# Designing a binder for an acylphosphatase, one substitution at a time

The target is an acylphosphatase from *Candidatus Aenigmatarchaeota archaeon*; the sequence may be one domain of it. The binder covers a surface built around the target's F29 and a nearby helix, rich in positive charge: R31, R35, K37 and K39. Beside them lie T33, S32 and S36, two prolines (P77 and P78), and N49 and H103.

Target sequence: MEGKESTIKAGYEKTRAHVVITGRVQGVFFRSTLRSKAKLYEIRGWTRNRQDGSVEALFEGDPDRVQKMITFCWEGPPGAEVDNVDVEYKKPRMDLTGFEIKH

The starting binder is a small helical protein of 77 residues.

Starting design: DSEAYKELRELVESVLEKAGADEEVYEYFEIFEKYLEGLSEKEAEELLRFFKELIKENEDAAEVVIDFLEEFAEDYQ

Structure prediction before any mutation:
Amino acid sequence: MEGKESTIKAGYEKTRAHVVITGRVQGVFFRSTLRSKAKLYEIRGWTRNRQDGSVEALFEGDPDRVQKMITFCWEGPPGAEVDNVDVEYKKPRMDLTGFEIKH
Amino acid sequence: DSEAYKELRELVESVLEKAGADEEVYEYFEIFEKYLEGLSEKEAEELLRFFKELIKENEDAAEVVIDFLEEFAEDYQ
């Protein structure tokens, strides 16, 4: 279910997005860049490198700020060549503190 | 030897010095310097601009730089 689209509800709703970024995306500082931007946008979650060469992340926060994170994932830091960003929206849990780089 | 490469190396070194970074961080910095030597002039310029923007967006330049070096060291291993 695409809960983040342009429909406006009474009051604000948080967005939780699970993201898989494919392409030439490891070894280009994706994870530290995502953490820096998550701090700026007050996004909670985590990111990690997967063994298949992709970068995986979880973003939770205000819908517009989560969208900014997803838009950045399509651009990537310098040296990245992003082929695809697969986004799955999930029910917000608000059970995270900060933004962690996982191993 | 591009001007961007030199400027980026000096920027990172300056941030680490001001922060009083420990020996382990300087070991990561040495590995990062070797990576920089492999970049084209254009790649170095893009990375320099990007890094400057990240530092500007964050009040703690040392945090940004150290995160960056740690990720690089992890990927190098």
């Amino acid at each position: 279910m695409e809960g983040k689209e342009s429909t406006i509800k009474a009051g604000y709703e948080k967005t939780r997005a699970h993201v898989v970024i494919t392409g030439r995306v490891q070894g280009v500082f994706f994870r530290s860049t995502l953490r820096s931007k998550a701090k700026l946008y007050e996004i909670r979650g985590w990111t990690r490198n997967r063994q298949d060469g992709s970068v995986e992340a979880l973003f939770e926060g205000d819908p517009d700020r989560v969208q900014k994170m997803i838009t950045f994932c399509w651009e990537g830091p310098p040296g990245a060549e992003v082929d695809n960003v697969d986004v799955e929206y999930k029910k917000p849990r608000m059970d995270l503190t900060g933004f962690e780089i996982k191993h | 030897d591009s001007e961007a490469y030199k400027e980026l190396r000096e920027l990172v070194e300056s941030v680490l010095e001001k922060a009083g970074a420990d020996e382990e961080v300087y070991e990561y910095f040495e590995i990062f310097e070797k990576y920089l030597e492999g970049l084209s002039e254009k790649e170095a310029e893009e990375l320099l601009r990007f890094f400057k923007e990240l530092i500007k967006e964050n009040e703690d330049a040392a945090e940004v730089v150290i995160d960056f070096l740690e990720e690089f060291a992890e990927d190098y291993q």

In its modelled complex, binder residues F32, Y35, F68 and F72 pack on the target's F29, and F50 packs on T33, P77 and P78. Acidic side chains, among them E57, E63, D67, E71, E74 and D75, face the positive charges. Every structure and every outcome here is a model's prediction, plausible but not tested in the laboratory. Each design is compared with the parent, the best design so far.

## N to Y at position 58, E to H at position 71

What happens if the parent, here the starting binder, takes N to Y at position 58, in a loop, and E to H at position 71, in helix 4? The pair is predicted to be deleterious, and the parent stays. N58 hydrogen-bonds to the target's S36. E71 forms a salt bridge with R31, packs on F29, R31 and S32, and hydrogen-bonds to S32 and to the backbone of R31 and S32. The new side chains cannot be placed reliably. Losing E71's negative charge beside R31 probably hurts.

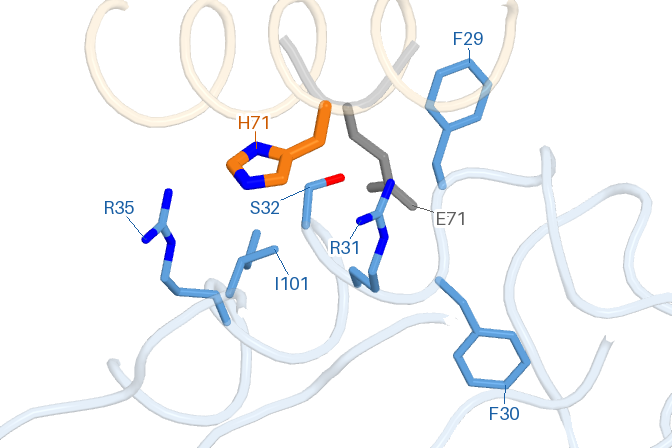
E to H at position 71, near the target's F29, F30, R31, S32, R35 and I101, with the old side chain in gray, the new one in orange and the target's residues in blue. Each close-up shows one of several predicted models, with close polar atoms joined by dashes; a bond that most other predictions lack is treated as absent in the text.

## E to P at position 71, F to L at position 72

Can helix 4 accept E to P at position 71 beside F to L at position 72? Computed binding goes down, so the parent is kept. E71 holds the contacts just described, while F72 packs on the target's F29. Neither replacement has a dependable modelled position. Proline carries no charge to offer R31, a likely part of the loss, though the share owed to leucine is unknown.

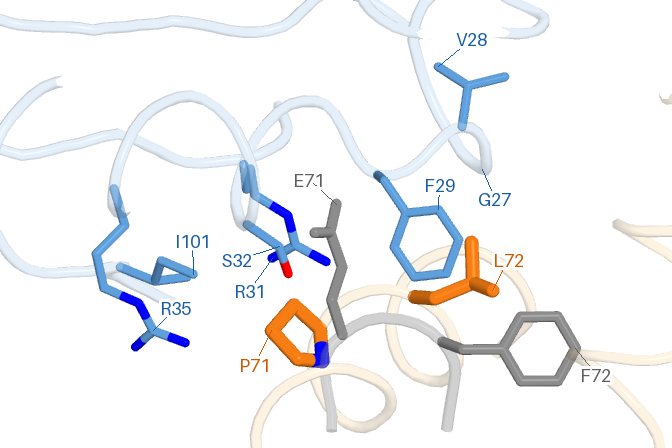
E to P at position 71 and F to L at position 72, near the target's F29, R31, S32 and R35.

## Y to V at position 35, F to S at position 50

How does the parent fare with Y to V at position 35, in helix 2, and F to S at position 50, in helix 3? This design is predicted to be deleterious and is set aside. Y35 packs on the target's F29, and F50 on T33, P77 and P78. The model is unsure where V35 and S50 sit. Both substitutions remove an aromatic ring from a packed surface, which may be the cause.

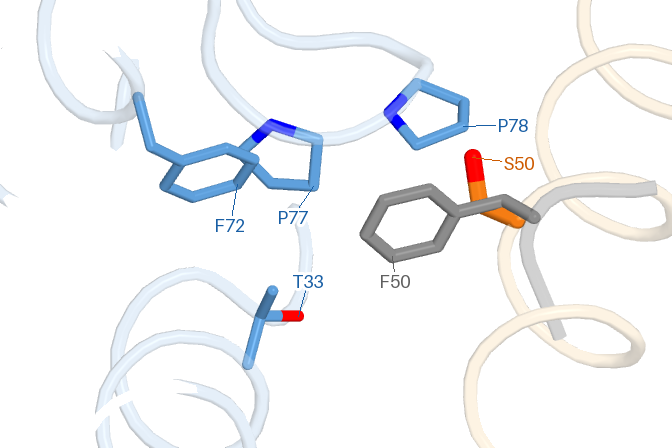
F to S at position 50, near the target's T33, F72, P77 and P78.

## E to R at position 57, E to K at position 71

What if two acids turn basic, E to R at position 57 in helix 3 and E to K at position 71 in helix 4? Computed binding goes down by a large margin, and the parent remains. E57 pairs with the target's K37 and packs on L40; E71 pairs with R31. The replacements have no trustworthy placement, but positive charges brought near K37 and R31 would be expected to repel them.

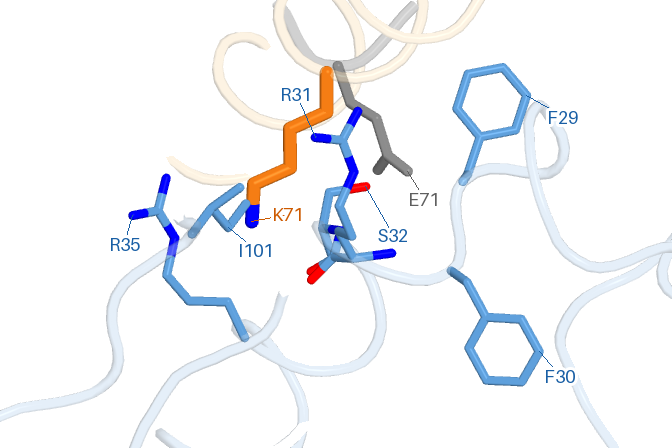
E to K at position 71, near the target's F29, F30, R31, S32, R35 and I101.

## Y to I at position 35, D to E at position 75

Would the gentler-looking pair of Y to I at position 35 and D to E at position 75, in helix 4, be tolerated? It is predicted to be deleterious, and the parent does not change. Y35 packs on the target's F29; D75 forms a salt bridge with R31 and hydrogen-bonds to N49. The new contacts cannot be read with confidence. Glutamate keeps the charge, so its extra length, or the ring lost at position 35, may matter.

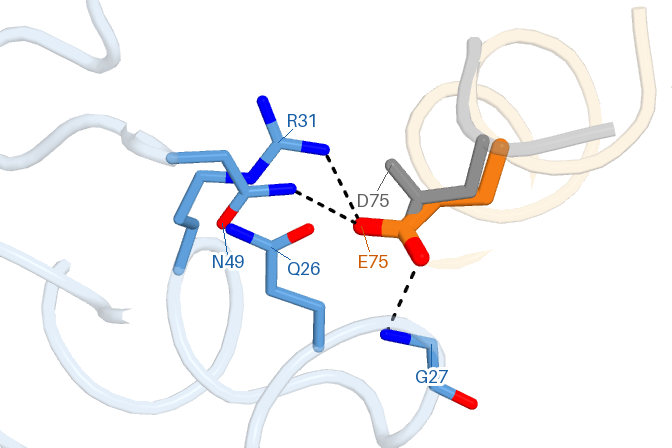
D to E at position 75, near the target's Q26, G27, R31 and N49.

## E to K at position 46, E to A at position 63

Does the parent notice E to K at position 46, in helix 3, and E to A at position 63, in helix 4? The pair is predicted to be neutral, so the parent is retained. Residue 46 makes only slight contact with the target's P78 before and after. E63 loses its salt bridge with K39, and A63 settles on nothing. That bridge may be dispensable here, unless the two substitutions offset each other.

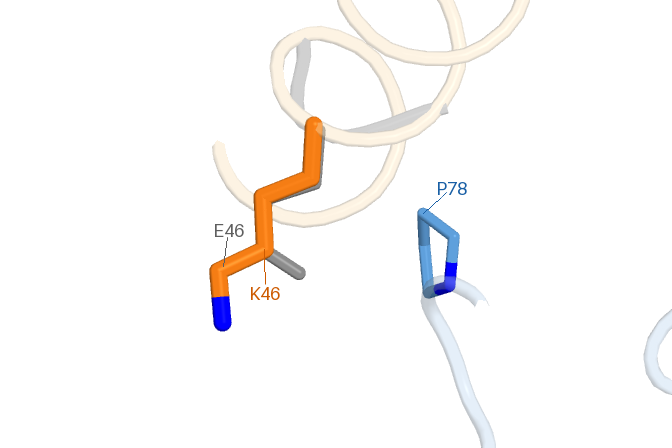
E to K at position 46, near the target's P78.

## I to M at position 31, N to S at position 58

What do I to M at position 31, in helix 2, and N to S at position 58, in the loop, do together? They are predicted to be strongly beneficial, and this design becomes the new parent. Residue 31 has no lasting contact with the target in either version, and S58 gives up N58's hydrogen bond to S36. Elsewhere, the binder's L54 now packs on T33 and E63 pairs with R35. These gains seem too modest to explain so large an effect, and the two substitutions cannot be separated.

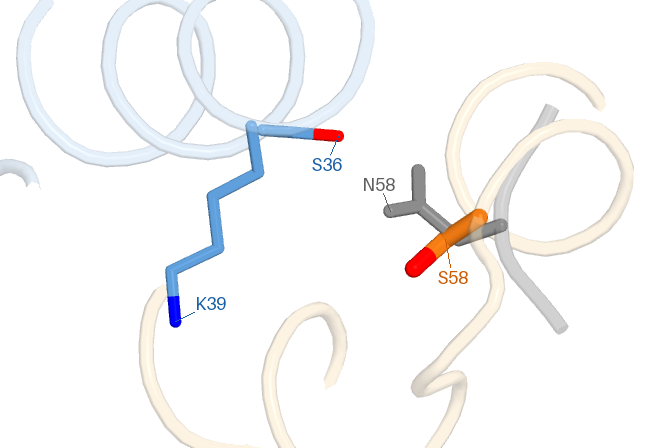
N to S at position 58, near the target's S36 and K39.

## D to S at position 67, E to D at position 74

Can the new parent take D to S at position 67 and E to D at position 74, both in helix 4? Computed binding goes down sharply, and the parent stands. D67 loses its salt bridge with the target's R35 and its packing on S32 and I101; S67 hydrogen-bonds to S32 instead, partly through its own backbone. D74 keeps the salt bridge with R31 but drops E74's hydrogen bond to H103. The binder's F68 gains packing on S32, while L47 loses F29. Giving up a negative charge near R35 is a likely contributor.

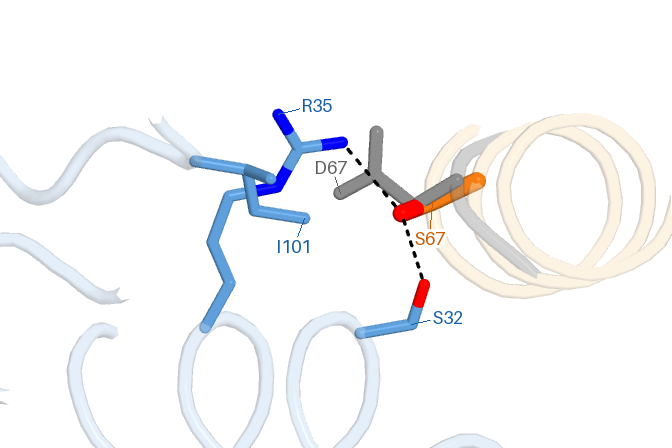
D to S at position 67, near the target's S32, R35 and I101.

## E to K at position 46, E to M at position 57

How about E to K at position 46 again, now with E to M at position 57, both in helix 3? The design is predicted to be deleterious, and the parent is unchanged. K46 now packs on the target's P78. M57 packs on L40 but cannot keep E57's salt bridge with K37. Swapping charge for grease opposite a lysine probably costs more than it returns.

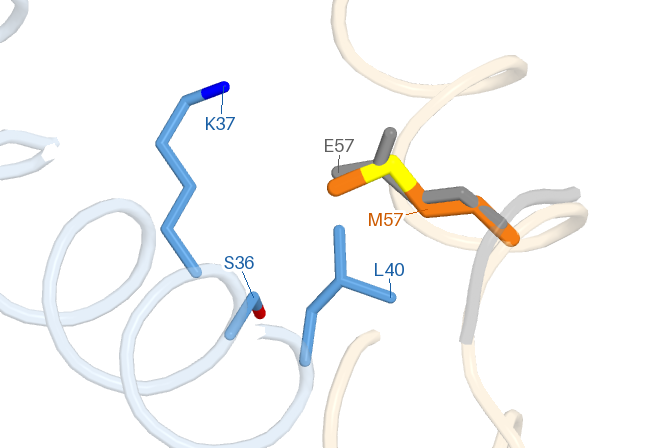
E to M at position 57, near the target's S36, K37 and L40.

## E to P at position 74, D to T at position 75

Next, what follows from E to P at position 74 and D to T at position 75, neighbours in helix 4? A large drop in computed binding; the parent holds. E74's salt bridge with the target's R31 and hydrogen bond to H103 vanish. D75 had its own salt bridge with R31, packed on G27 and hydrogen-bonded to that residue's backbone; T75 only grazes R31 and N49. The binder's L54 gains packing on S36. Removing two negative charges near R31 fits the fall.

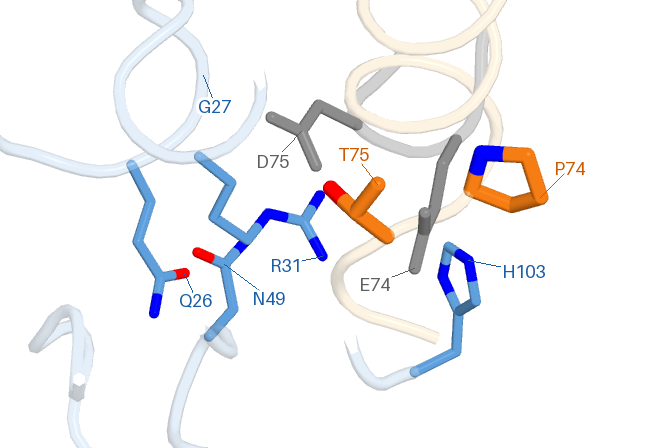
E to P at position 74 and D to T at position 75, near the target's Q26, G27, R31, N49 and H103.

## F to H at position 50, E to D at position 74

Does F to H at position 50, in helix 3, work beside E to D at position 74, in helix 4? The combination is predicted to be deleterious, and the parent is not replaced. Yet H50 still packs on the target's T33, P77 and P78 and adds a hydrogen bond to T33, losing only the target's F72. D74 keeps its bonds to R31 and H103 and packs on H103. The binder's Y35 and L54 even gain packing, on F29 and S36. The contacts do not explain this result.

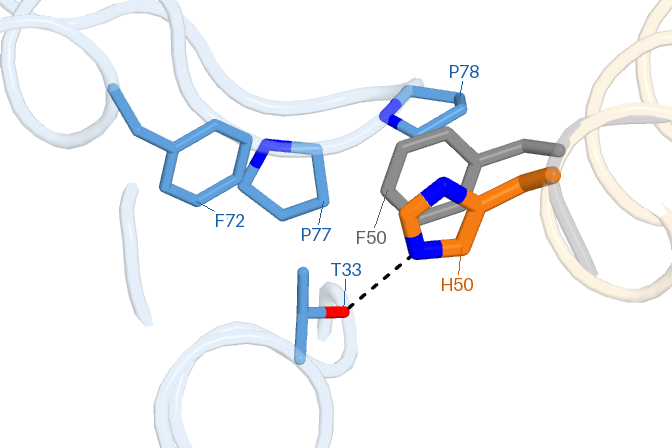
F to H at position 50, near the target's T33, F72, P77 and P78.

## V to P at position 64, F to Y at position 68

Will helix 4 bear V to P at position 64 and F to Y at position 68? Computed binding goes down heavily, so the parent remains. V64 touches the target's S36 only lightly, whereas F68 packs on F29. Neither new side chain has a settled position. Proline tends to disrupt a helix, a plausible reason, but tyrosine's share is unresolved.

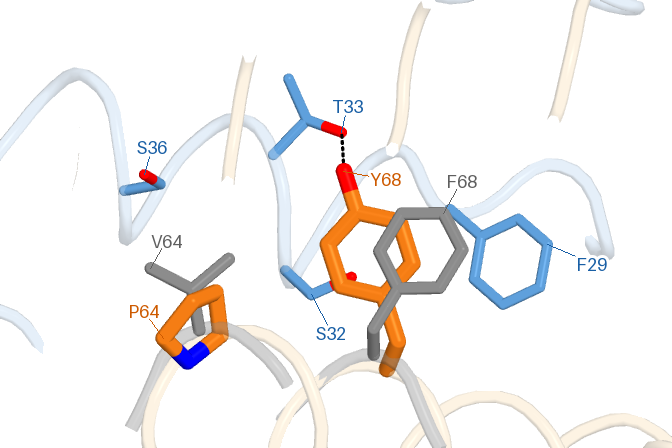
V to P at position 64 and F to Y at position 68, near the target's F29, S32, T33 and S36.

## F to I at position 50, E to Q at position 63

What becomes of F to I at position 50 with E to Q at position 63? The pair is predicted to be strongly deleterious, and the parent is kept. F50 packs on the target's T33, F72, P77 and P78; E63 pairs with R35 and K39. Where I50 and Q63 lie is uncertain. Isoleucine is greasy but not aromatic, which may matter against this patch.

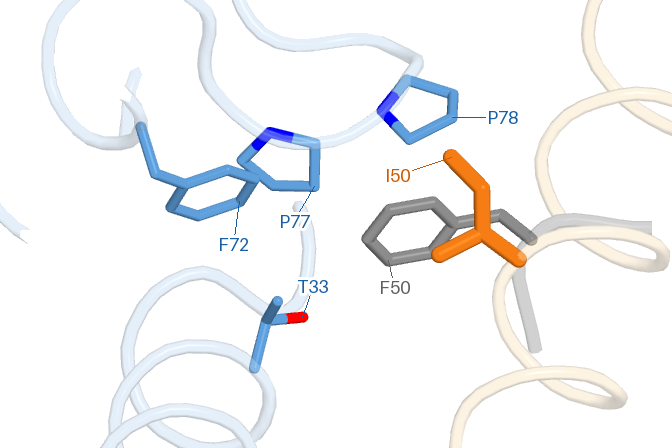
F to I at position 50, near the target's T33, F72, P77 and P78.

## F to H at position 50, Y to H at position 76

And F to H at position 50 once more, this time with Y to H at position 76, near the end of helix 4? Here the design is predicted to be beneficial and becomes the new parent. H50 packs on the target's T33, P77 and P78 and hydrogen-bonds to T33, again without F72. H76 brushes G27, where Y76 had no steady contact. L54 gains packing on S36, though E57 loses its salt bridge with K37. Histidine is both aromatic and polar, which may suit a patch of prolines and a threonine, but the credit could belong to either substitution.

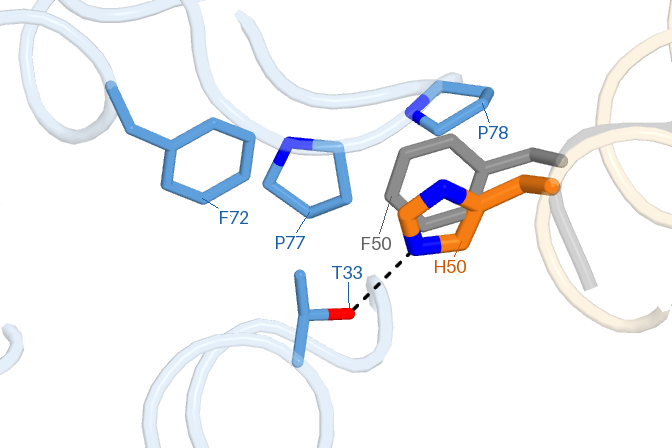
F to H at position 50, near the target's T33, F72, P77 and P78.

## G to K at position 20, E to D at position 74

Can this parent accept G to K at position 20, in a loop, plus E to D at position 74? Computed binding goes down, and the parent stays in place. Residue 20 has no steady contact with the target before or after. D74 keeps the salt bridge with R31 but loses the hydrogen bond to H103. Small changes elsewhere go both ways, including a regained salt bridge between E57 and K37. Aspartate is shorter than glutamate, which may make it a poorer fit.

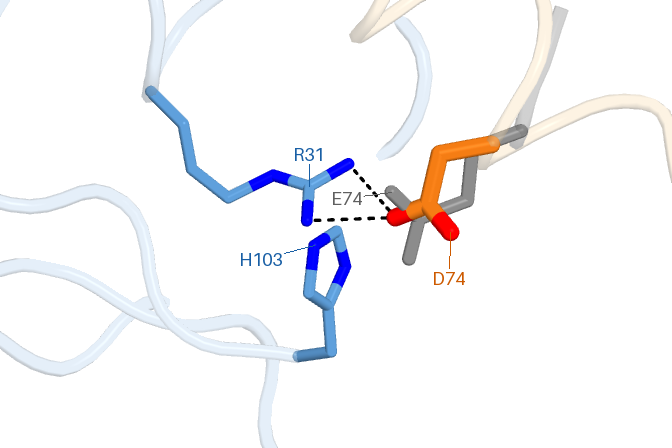
E to D at position 74, near the target's R31 and H103.

## L to F at position 47, L to Y at position 54

Is there room in helix 3 for L to F at position 47 and L to Y at position 54? The pair is predicted to be strongly deleterious, leaving the parent as it was. F47 still packs on the target's F29, and Y54 on T33, but Y54 loses S36. H50 loses its hydrogen bond to T33 and its packing on T33 and P77. Helix 4 gains small contacts with S32. The larger side chains may crowd H50 out of place.

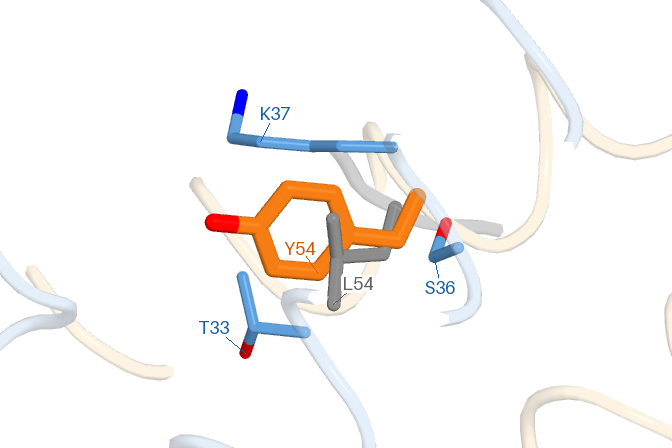
L to Y at position 54, near the target's T33, S36 and K37.

## F to Y at position 68, E to Y at position 74

Finally, what do two tyrosines do in helix 4, F to Y at position 68 and E to Y at position 74? Computed binding goes down by a wide margin, and the parent is retained. Y68 still packs on the target's F29, so that contact offers no explanation. Y74 packs on H103 but loses E74's salt bridge with R31 and hydrogen bond to H103. The missing negative charge is a likely part of the cost.

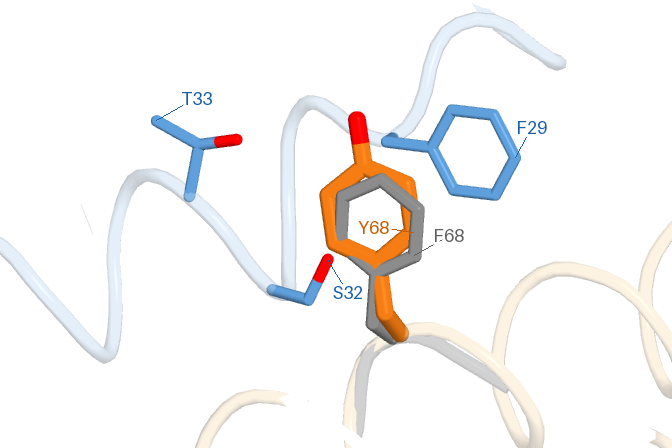
F to Y at position 68, near the target's F29, S32 and T33.

## The best design and what this target wants

The best design carries I to M at position 31, N to S at position 58, F to H at position 50 and Y to H at position 76. It is predicted to be far better than the starting binder.

Final design: DSEAYKELRELVESVLEKAGADEEVYEYFEMFEKYLEGLSEKEAEELLRHFKELIKESEDAAEVVIDFLEEFAEDHQ

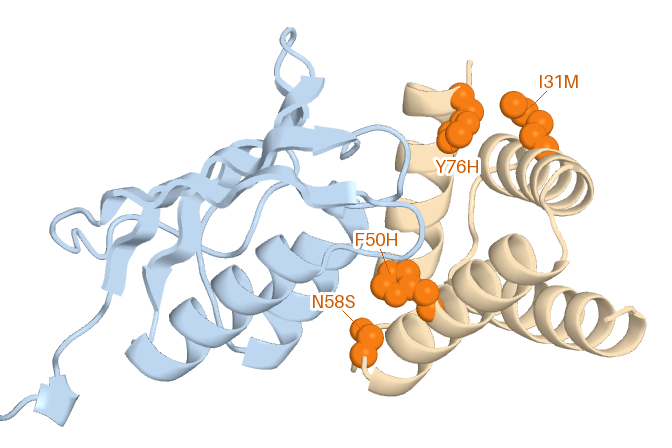
The whole final complex, with the target in pale blue, the binder in pale orange and the side chains that differ from the start as orange spheres.

The predictions favor acids in helix 4, facing the target's arginines. E71 meets R31, and H, P and K there all came with losses. D75 also meets R31, and neither E nor T served in its place. E74 reaches R31 and H103; D, P and Y all accompanied declines, so both its charge and its length may count. D67 faces R35, though only one replacement was tried. All these substitutions came in pairs, so each lesson is likely rather than proven.

Around the target's F29, they favor greasy and aromatic side chains: F32, L47, F68 and F72. Tyrosine at position 68 appeared only in much weaker designs, and V or I at position 35 in weaker ones. Against T33, P77 and P78, an aromatic residue at position 50 looks best. Histidine belongs to the best design but also to a weaker one, while S and I fared poorly. L54 is best left as leucine, with the caution that its one replacement had a partner.

Evidence is thinner elsewhere. E63 pairs with R35 and K39, yet alanine there came with no change and glutamine with a large loss. At position 58, serine accompanied a large gain despite losing a contact. Above all, the predictions advise against adding positive charge opposite R31 and K37, and against proline within helix 4.